# An antibody against a gamma-butyrobetaine hydroxylase-like domain

Our target is a bacterial protein containing a gamma-butyrobetaine hydroxylase-like N-terminal domain. The site is mostly loops, with short stretches of strand and helix, and is rich in charged side chains.

Target sequence: MTVAFQSGESFTFPAEYLRVMSPSAEVQGHSPLDRKTVGGKRSVGIVDLEQVGNYALKIIFDDQHDTGMYTWDLLYQLGRDHDALWAEYLGELEAKGLSRDVPGQA

Starting antibody Fv: VH: QVQLVQSGAEVKKPGASVKVSCKASGYTFTDYNINWMRQAPGQGLEWMGWIVTKRGKAKYADKFQGRVTFTLDTSISTAYMELSRLRSDDTAVYYCARKDKDNRVLDYWGQGTLVTVSS VL: DVVMTQSPLSLPVTLGQPASISCRSSQSLLDDDGDTPLHWYLQKPGQSPQLLIYKVSNRFSGVPDRFSGSGSGTDFTLKISRVEAEDVGVYYCMQMTHNPSTFGQGTKLEIK

This is the structural model for those sequences.
């Protein structure tokens, strides 16, 4: 998914990144470190997008997760901070003995 | 009361197609997504995929990709599953089920539709 | 795919006695909102599956309190405190954490 902002910046979001950074019960303004660390999402895809008013996207994933409301401010933060947040997530997986992969994935 | 009522049993020959309907009542149809499963005689359950009832976008299990199509008629609160190029091993009871909007669970199931594929 | 393994596959039980069914997943079923989409269904003879327990331990509406679920991660259990005649059928565990959704092979409960 690629989003262009009025600042002239454009970000491309991998589906896995959006899925593991999902704000299901959380909205922006909260630290991403408050999120639960989930593995096994390497192969997750996006099924559909729904615009909610002028302020957010609802992202529907192929594992049927569809309760995350991604505000444009949150998407901007996720895009800008991608490398730091992704590195932090990978560290959390390792610390908890989790993997991006489902067992038996090629 | 939530209810999913499926179309009646079908007998088909190999190579044909079948279209099973699933009519919802007792709730707002487009608020809940629909999943499809099947169960061969004497066997366990197999998930076939699902459809977003608000948008009509579908996701299919890899095994069925290219042979199954999910569609909707939201004006009559009905979901459809069409399986083409039928084989004898497609003989099964086919189920629709509603996914709860707050919990990732299939809470209500249709009564099932027996599809028999025989020469 | 996540493999769901049930044990036992056949469960003869004396009326009024407890029953226990195990379900093991080939990978963790924990999800990002603290949920674990691990569900239990009963398919009574000649009927469609009906939801008993959702998200490990929550009884669905109308399900008697003799049914309970527990577990975490990869190991889950359904318990029936006192088996009644109406509990006969095939029990399935199901995971919806990972795509594709998958079911256990089923446990047939019978009154002996």
């Amino acid at each position: 998914m690629t989003v262009a902002f009025q600042s002239g910046e454009s970000f491309t979001f991998p589906a896995e990144y959006l899925r593991v950074m999902s704000p299901s019960a959380e909205v922006q303004g909260h630290s991403p470190l408050d999120r639960k660390t989930v593995g096994g999402k390497r192969s997750v895809g996006i099924v559909d997008l729904e615009q909610v008013g002028n302020y957010a996207l609802k992202i529907i994933f192929d594992d049927q997760h569809d309760t995350g409301m991604y505000t444009w401010d949150l998407l901007y933060q996720l895009g800008r901070d991608h490398d730091a947040l992704w590195a932090e997530y990978l560290g959390e997986l390792e610390a908890k003995g989790l993997s991006r992969d489902v067992p038996g994935q090629a | 009361q939530v209810q999913l009522v499926q179309s009646g049993a079908e007998v088909k020959k190999p190579g044909a197609s079948v279209k099973v309907s699933c009519k919802a009542s007792g709730y707002t149809f487009t608020d809940y997504n629909i999943n499809w499963m099947r169960q061969a005689p004497g066997q366990g359950l197999e998930w076939m995929g699902w459809i977003v009832t608000k948008r009509g976008k579908a996701k299919y299990a890899d095994k069925f990709q290219g042979r199954v199509t999910f569609t909707l008629d939201t004006s009559i609160s009905t979901a459809y599953m069409e399986l083409s190029r039928l084989r004898s091993d497609d003989t099964a009871v086919y189920y629709c089920a509603r996914k709860d909007k707050d919990n990732r669970v299939l809470d209500y199931w249709g009564q099932g539709t027996l599809v028999t594929v025989s020469s | 795919d996540v493999v769901m393994t049930q044990s036992p596959l056949s469960l003869p039980v004396t009326l009024g006695q407890p029953a226990s069914i195990s379900c093991r997943s080939s990978q963790s079923l924990l999800d990002d909102d603290g949920d674990t989409p691990l569900h239990w269904y009963l398919q009574k003879p000649g009927q469609s599956p009906q939801l008993l327990i959702y998200k490990v331990s929550n009884r669905f509406s109308g399900v008697p309190d003799r049914f309970s679920g527990s577990g975490s991660g990869t190991d889950f259990t359904l318990k029936i405190s006192r088996v009644e005649a109406e509990d006969v059928g095939v029990y399935y565990c199901m995971q919806m954490t990972h795509n594709p959704s998958t079911f256990g092979q089923g446990t047939k409960l019978e009154i002996k």

Every structure and binding effect here is computed rather than measured. H: and L: mark the antibody's heavy and light chains, each numbered sequentially, and residues without a prefix are the target's. Each mutant is made from, and compared with, the template: the best design so far.

## The heavy-chain loops and their light-chain neighbours

H:Arg104 forms a salt bridge and a hydrogen bond with Asp63 and rests on Gln64 and His65, close to the positive Arg19 and Lys41. L:Gly34 grazes Lys36. Do H:arginine 104 to asparagine and L:glycine 34 to tryptophan make a better binder?

Prediction: No, a worse one. The mutant cannot be placed reliably on the target, so a lost salt bridge and crowding by tryptophan are only possibilities.

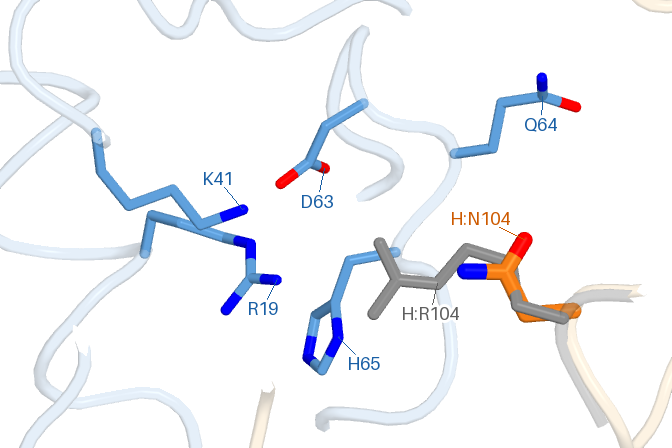
H:arginine 104 to asparagine, with the old side chain gray, the new one orange, and target Arg19, Lys41, Asp63, Gln64 and His65 blue. These views use one predicted model apiece and draw its polar contacts as dashes; the text counts only contacts that most of the models share.

H:Lys57 lies against Asp48, and L:Asn99 against Asp63. How does binding shift, if at all, with H:lysine 57 to leucine and L:asparagine 99 to threonine?

Prediction: It shifts sharply downward. No dependable complex emerges. Leucine may suit an acidic neighbour poorly, or branched threonine may fit badly.

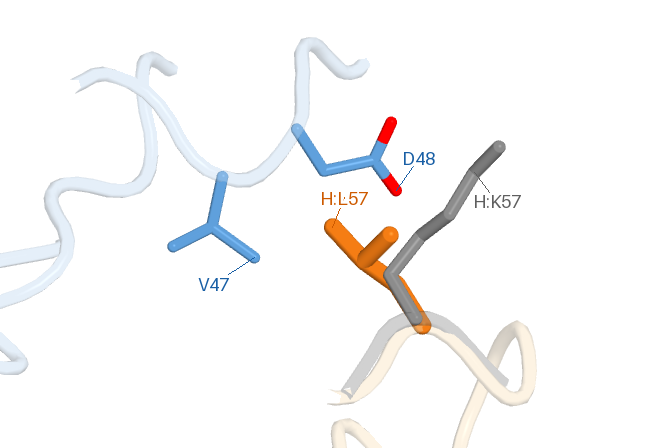
H:lysine 57 to leucine, overlaid on the template's pose beside Val47 and Asp48.

L:His98 touches Val102, while L:Asn99 meets Asp63. Would L:histidine 98 to tyrosine with L:asparagine 99 to serine raise or lower binding?

Prediction: Lower it greatly, most likely. The new contacts are uncertain. Two large losses now involve replacing L:Asn99, which casts suspicion there without isolating it.

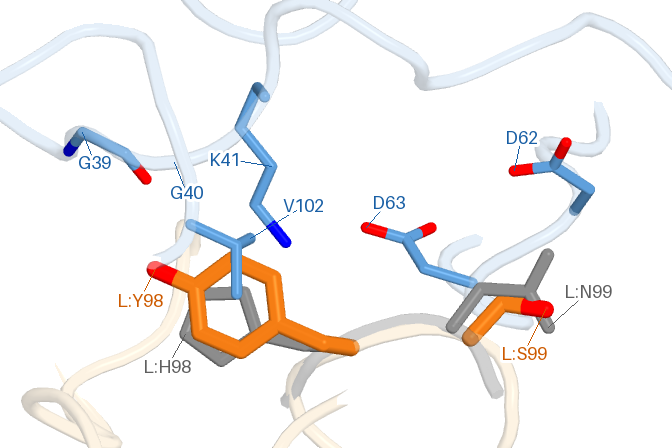
L:histidine 98 to tyrosine and L:asparagine 99 to serine, overlaid on the template's pose near Gly40, Lys41, Asp63 and Val102.

H:Trp50 spreads across Ile60, Asp62 and Gln64. Does H:tryptophan 50 to leucine improve the binder?

Prediction: No, it is about the same, and the template stays. Leucine keeps only the contact with Gln64, suggesting that a smaller hydrophobic side chain suffices.

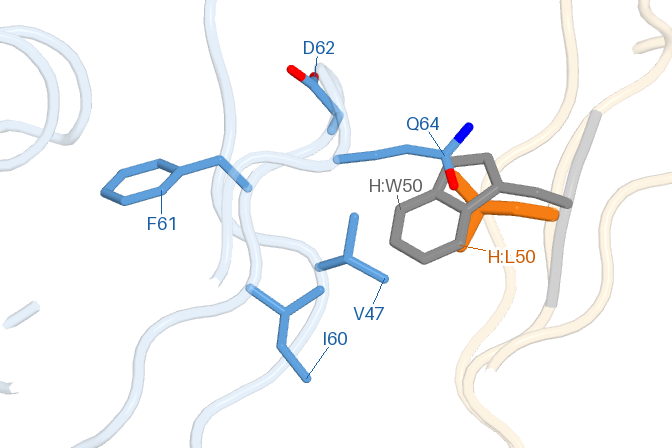
H:tryptophan 50 to leucine beside Ile60, Asp62 and Gln64.

Both H:Trp50 and H:Arg104 press on the loop carrying Gln64. What happens to binding with H:tryptophan 50 to histidine plus H:arginine 104 to asparagine?

Prediction: It falls steeply. There is no trustworthy pose to inspect, but two smaller, polar replacements may leave that loop poorly held.

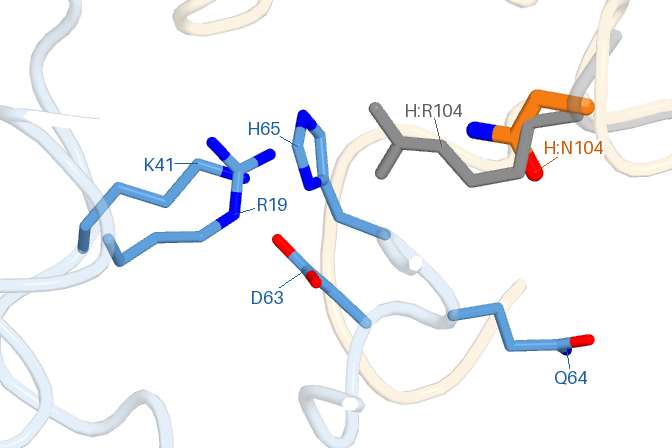
H:arginine 104 to asparagine, overlaid on the template's pose near Asp63, Gln64 and His65.

Salt bridges join H:Lys54 to Glu50 and L:Asp31 to Arg19. Should we expect H:lysine 54 to arginine with L:aspartate 31 to tyrosine to raise or lower binding?

Prediction: Lower it, by a wide margin. The geometry is unresolved. Arginine preserves a charge whereas tyrosine removes one, making the light-chain substitution the likelier, though unproven, cause.

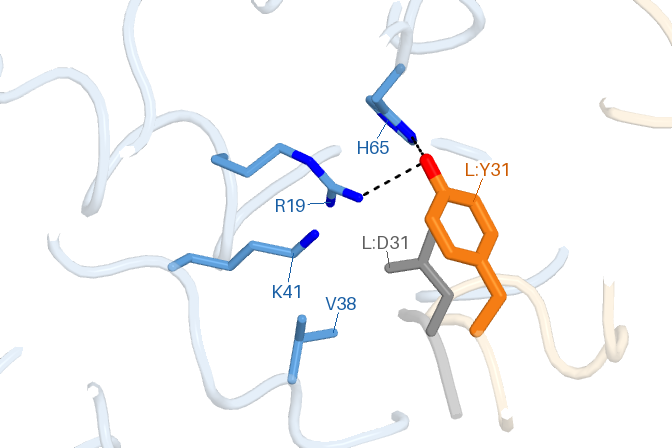
L:aspartate 31 to tyrosine among Arg19, Val38, Lys41 and His65.

H:Asn35 hydrogen-bonds to Gln64, and L:Met96 just brushes Asp63 and Gln64. Do H:asparagine 35 to tyrosine and L:methionine 96 to histidine give a better binder?

Prediction: No, a far worse one. No convincing arrangement appears; perhaps the two rings crowd the space that receives Gln64.

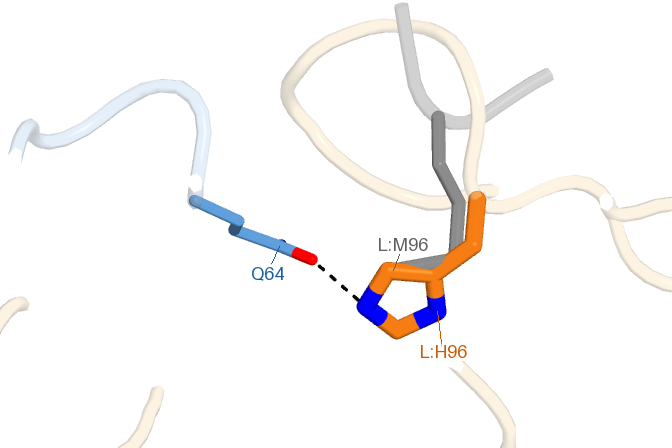
L:methionine 96 to histidine next to Gln64.

## CDR-L1 and the surface around Arg19

L:Asp32 pairs with the charge of Arg19, touches Val38 and hydrogen-bonds to His65. Can you tell how binding shifts with L:aspartate 32 to glutamine?

Prediction: It hardly shifts, so the template stands. Glutamine hydrogen-bonds to Arg19 and Ser22, retains Val38 and bonds backbone to backbone with Lys36, while H:Lys99 gains contact with Gln64. These gains may offset the lost salt bridge.

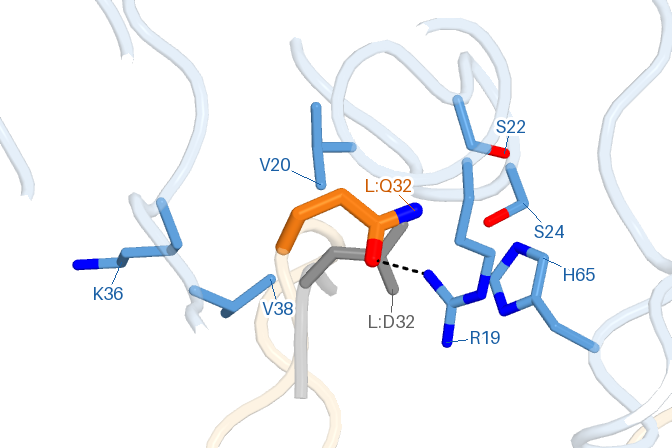
L:aspartate 32 to glutamine with Arg19, Ser22, Lys36, Val38 and His65.

L:Gln27 rests on Val102 and Pro103, and L:Asp32 still faces Arg19. Would L:glutamine 27 to methionine with L:aspartate 32 to serine raise or lower binding?

Prediction: Raise it, most likely, and this mutant becomes the template. Methionine keeps the same nonpolar partners, which plausibly suit it better. Serine hydrogen-bonds to Arg19, touches Val38 and links backbones with Lys36. Elsewhere, H:Lys99 reaches Gln64 and L:Asn99 bonds to the Asp62 backbone. Neither substitution can be credited alone.

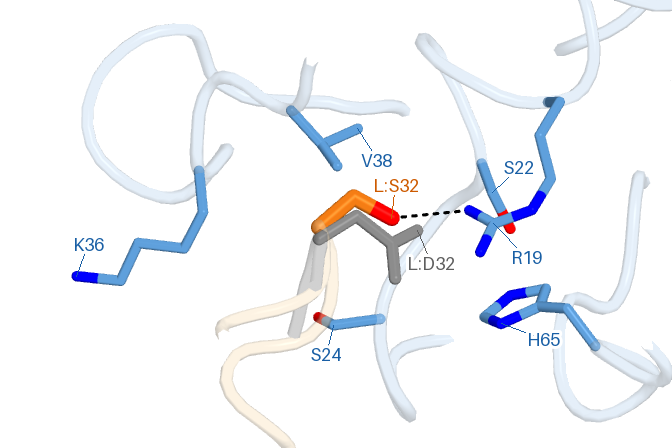
L:aspartate 32 to serine near Arg19, Lys36 and Val38.

## CDR-L3 and the flanking loops

L:His98 sits against Val102. Does L:histidine 98 to tyrosine, on its own, make a better binder?

Prediction: Yes, it does, and we carry it forward. The larger ring adds Gly40 and Lys41 to its contact with Val102, apparently outweighing the loss of hydrogen bonds from H:Trp50 and L:Asn99 to the Asp62 backbone. This points to L:Ser99 as the trouble in the earlier pairing, although the template has since changed.

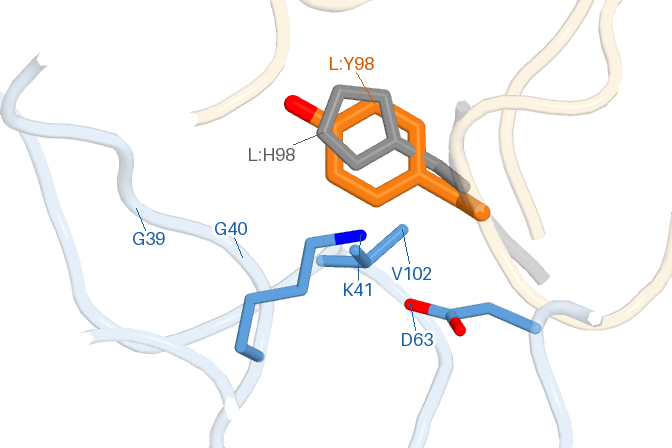
L:histidine 98 to tyrosine beside Gly40, Lys41 and Val102.

H:Lys59 now touches Val47 and Asp62, while L:Ser32 engages Arg19, Lys36 and Val38. How does binding respond to H:lysine 59 to asparagine and L:serine 32 to threonine?

Prediction: It shifts upward, and both enter the template. Asparagine keeps only Asp62, while threonine adds Val20 to serine's partners. The hydrogen bonds to the Asp62 backbone return, though L:Asp33 leaves His65 and L:Tyr98 leaves Val102. Threonine's extra methyl group or a better fit around Asp62 could be responsible.

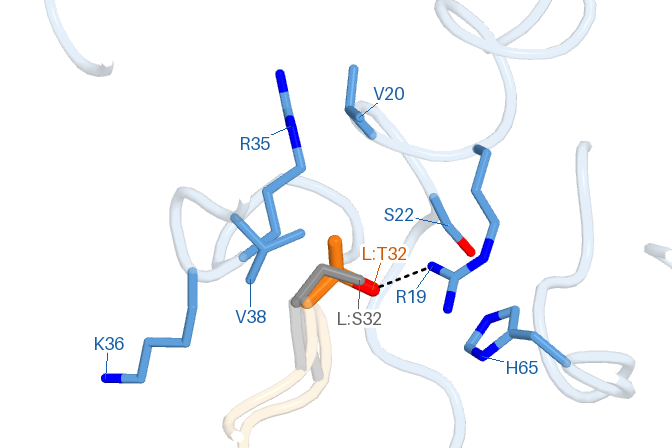
L:serine 32 to threonine with Arg19, Val20, Lys36 and Val38.

## Around the loop from Asp62 to Asp66

H:Arg104, still near Arg19 and Lys41, bonds to the Asp63 backbone and lies on Gln64 and His65. Would H:arginine 104 to histidine raise or lower binding?

Prediction: Neither, most likely, so arginine stays. Histidine touches only Gln64, and both the H:Lys99 salt bridge to Asp66 and the L:Asn99 bond to Asp62 disappear. Relief of charge repulsion may balance these losses.

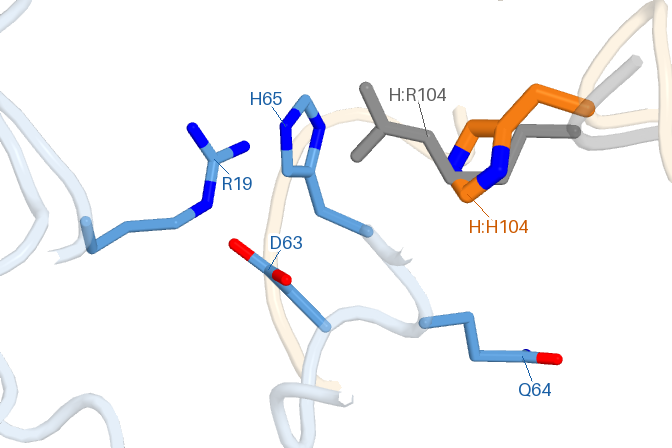
H:arginine 104 to histidine near Arg19, Asp63, Gln64 and His65.

L:Met27 covers Val102 and Pro103, and L:Tyr98 covers Gly40 and Lys41. Do L:methionine 27 to glutamine and L:tyrosine 98 to histidine, restoring the starting residues, improve the binder?

Prediction: No, they make it worse. Glutamine holds only Pro103, histidine scarcely reaches the target, and hydrogen bonds to the Asp62 and Asp63 backbones vanish. Reduced packing is a plausible reason, consistent with tyrosine's earlier gain.

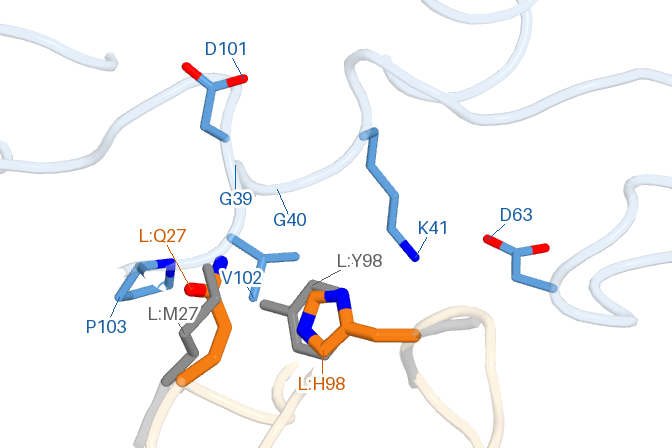
L:methionine 27 to glutamine and L:tyrosine 98 to histidine with Gly40, Lys41, Val102 and Pro103.

L:Tyr98 lies on Gly40 and Lys41. L:Asn99 nestles against Asp62 and Asp63, hydrogen-bonding to the Asp62 backbone and, through its own backbone, to Gln105. Which way, if any, does binding move with L:tyrosine 98 to tryptophan and L:asparagine 99 to valine?

Prediction: It moves far downward. Tryptophan keeps tyrosine's partners, but valine retains only Asp63. Several heavy-chain contacts are lost, despite new bonds elsewhere to Val47 and Lys41. Valine's lack of an amide is the likelier explanation, though tryptophan may contribute.

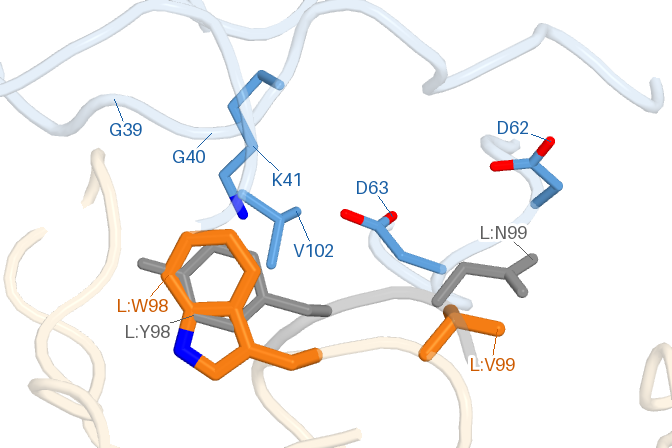
L:tyrosine 98 to tryptophan and L:asparagine 99 to valine beside Gly40, Lys41, Asp62 and Asp63.

H:Asn35 bonds to Gln64, while L:Asn99 holds Asp62, Asp63 and Gln105. Would H:asparagine 35 to threonine with L:asparagine 99 to glycine strengthen or weaken binding?

Prediction: Weaken it, most likely. Threonine only skims Gln64, and glycine keeps just the backbone bond to Gln105. H:Trp50 and H:Arg104 also lose their hydrogen bonds to the target's backbone, suggesting a looser hold on the whole loop.

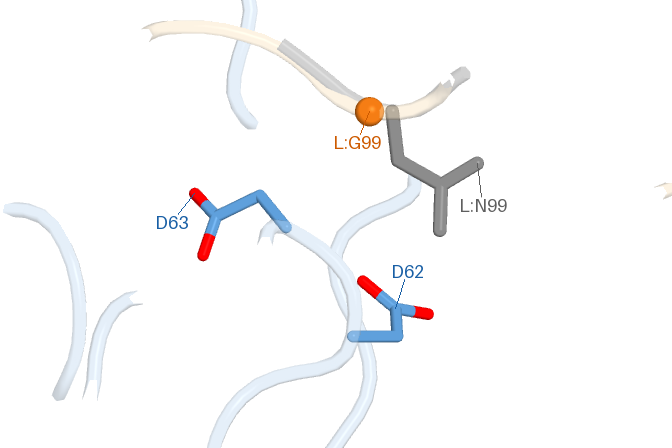
L:asparagine 99 to glycine next to Asp62 and Asp63.

## The interface as a whole

The best design combines H:lysine 59 to asparagine, L:glutamine 27 to methionine, L:aspartate 32 to threonine and L:histidine 98 to tyrosine. It is predicted to bind far better than the start, with a confidently modelled interface.

Final sequence: VH: QVQLVQSGAEVKKPGASVKVSCKASGYTFTDYNINWMRQAPGQGLEWMGWIVTKRGKANYADKFQGRVTFTLDTSISTAYMELSRLRSDDTAVYYCARKDKDNRVLDYWGQGTLVTVSS VL: DVVMTQSPLSLPVTLGQPASISCRSSMSLLDTDGDTPLHWYLQKPGQSPQLLIYKVSNRFSGVPDRFSGSGSGTDFTLKISRVEAEDVGVYYCMQMTYNPSTFGQGTKLEIK

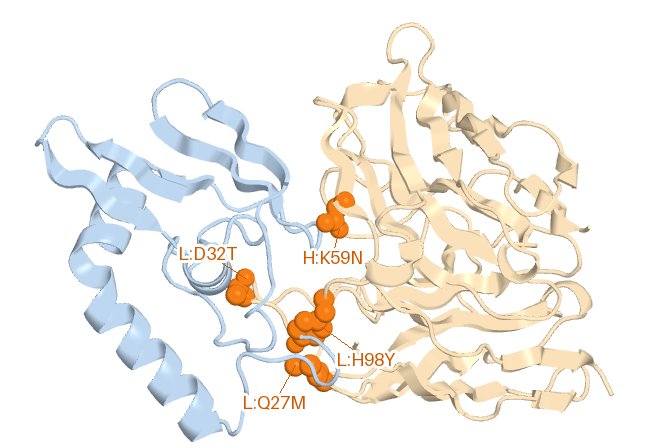
The final complex, with the target pale blue, the antibody pale orange and side chains that differ from the start as orange spheres.

So what does this target want? The predictions favor a hydrogen-bonded hold on the loop from Asp62 to Asp66, with asparagines at L:99 and H:35, supported by H:Trp50, H:Asn59, H:Lys99 and H:Arg104. Leucine at H:50 and histidine at H:104 are each tolerated. Nearby, the best model pairs opposite charges: L:Asp31 with Arg19, H:Lys54 with Glu50, and H:Arg55 with Asp48.

The predictions also favor tyrosine at L:98 against Gly40 and Lys41, the only gain isolated by a single substitution. Paired substitutions support hydrophobic methionine at L:27 over Val102 and Pro103, and a small hydroxyl-bearing residue at L:32, where a negative charge appears unnecessary.

They argue most consistently against replacing L:Asn99, and also against replacing H:Asn35, removing the charge at L:31 or putting asparagine at H:104. Each of those warnings is an inference from double mutants.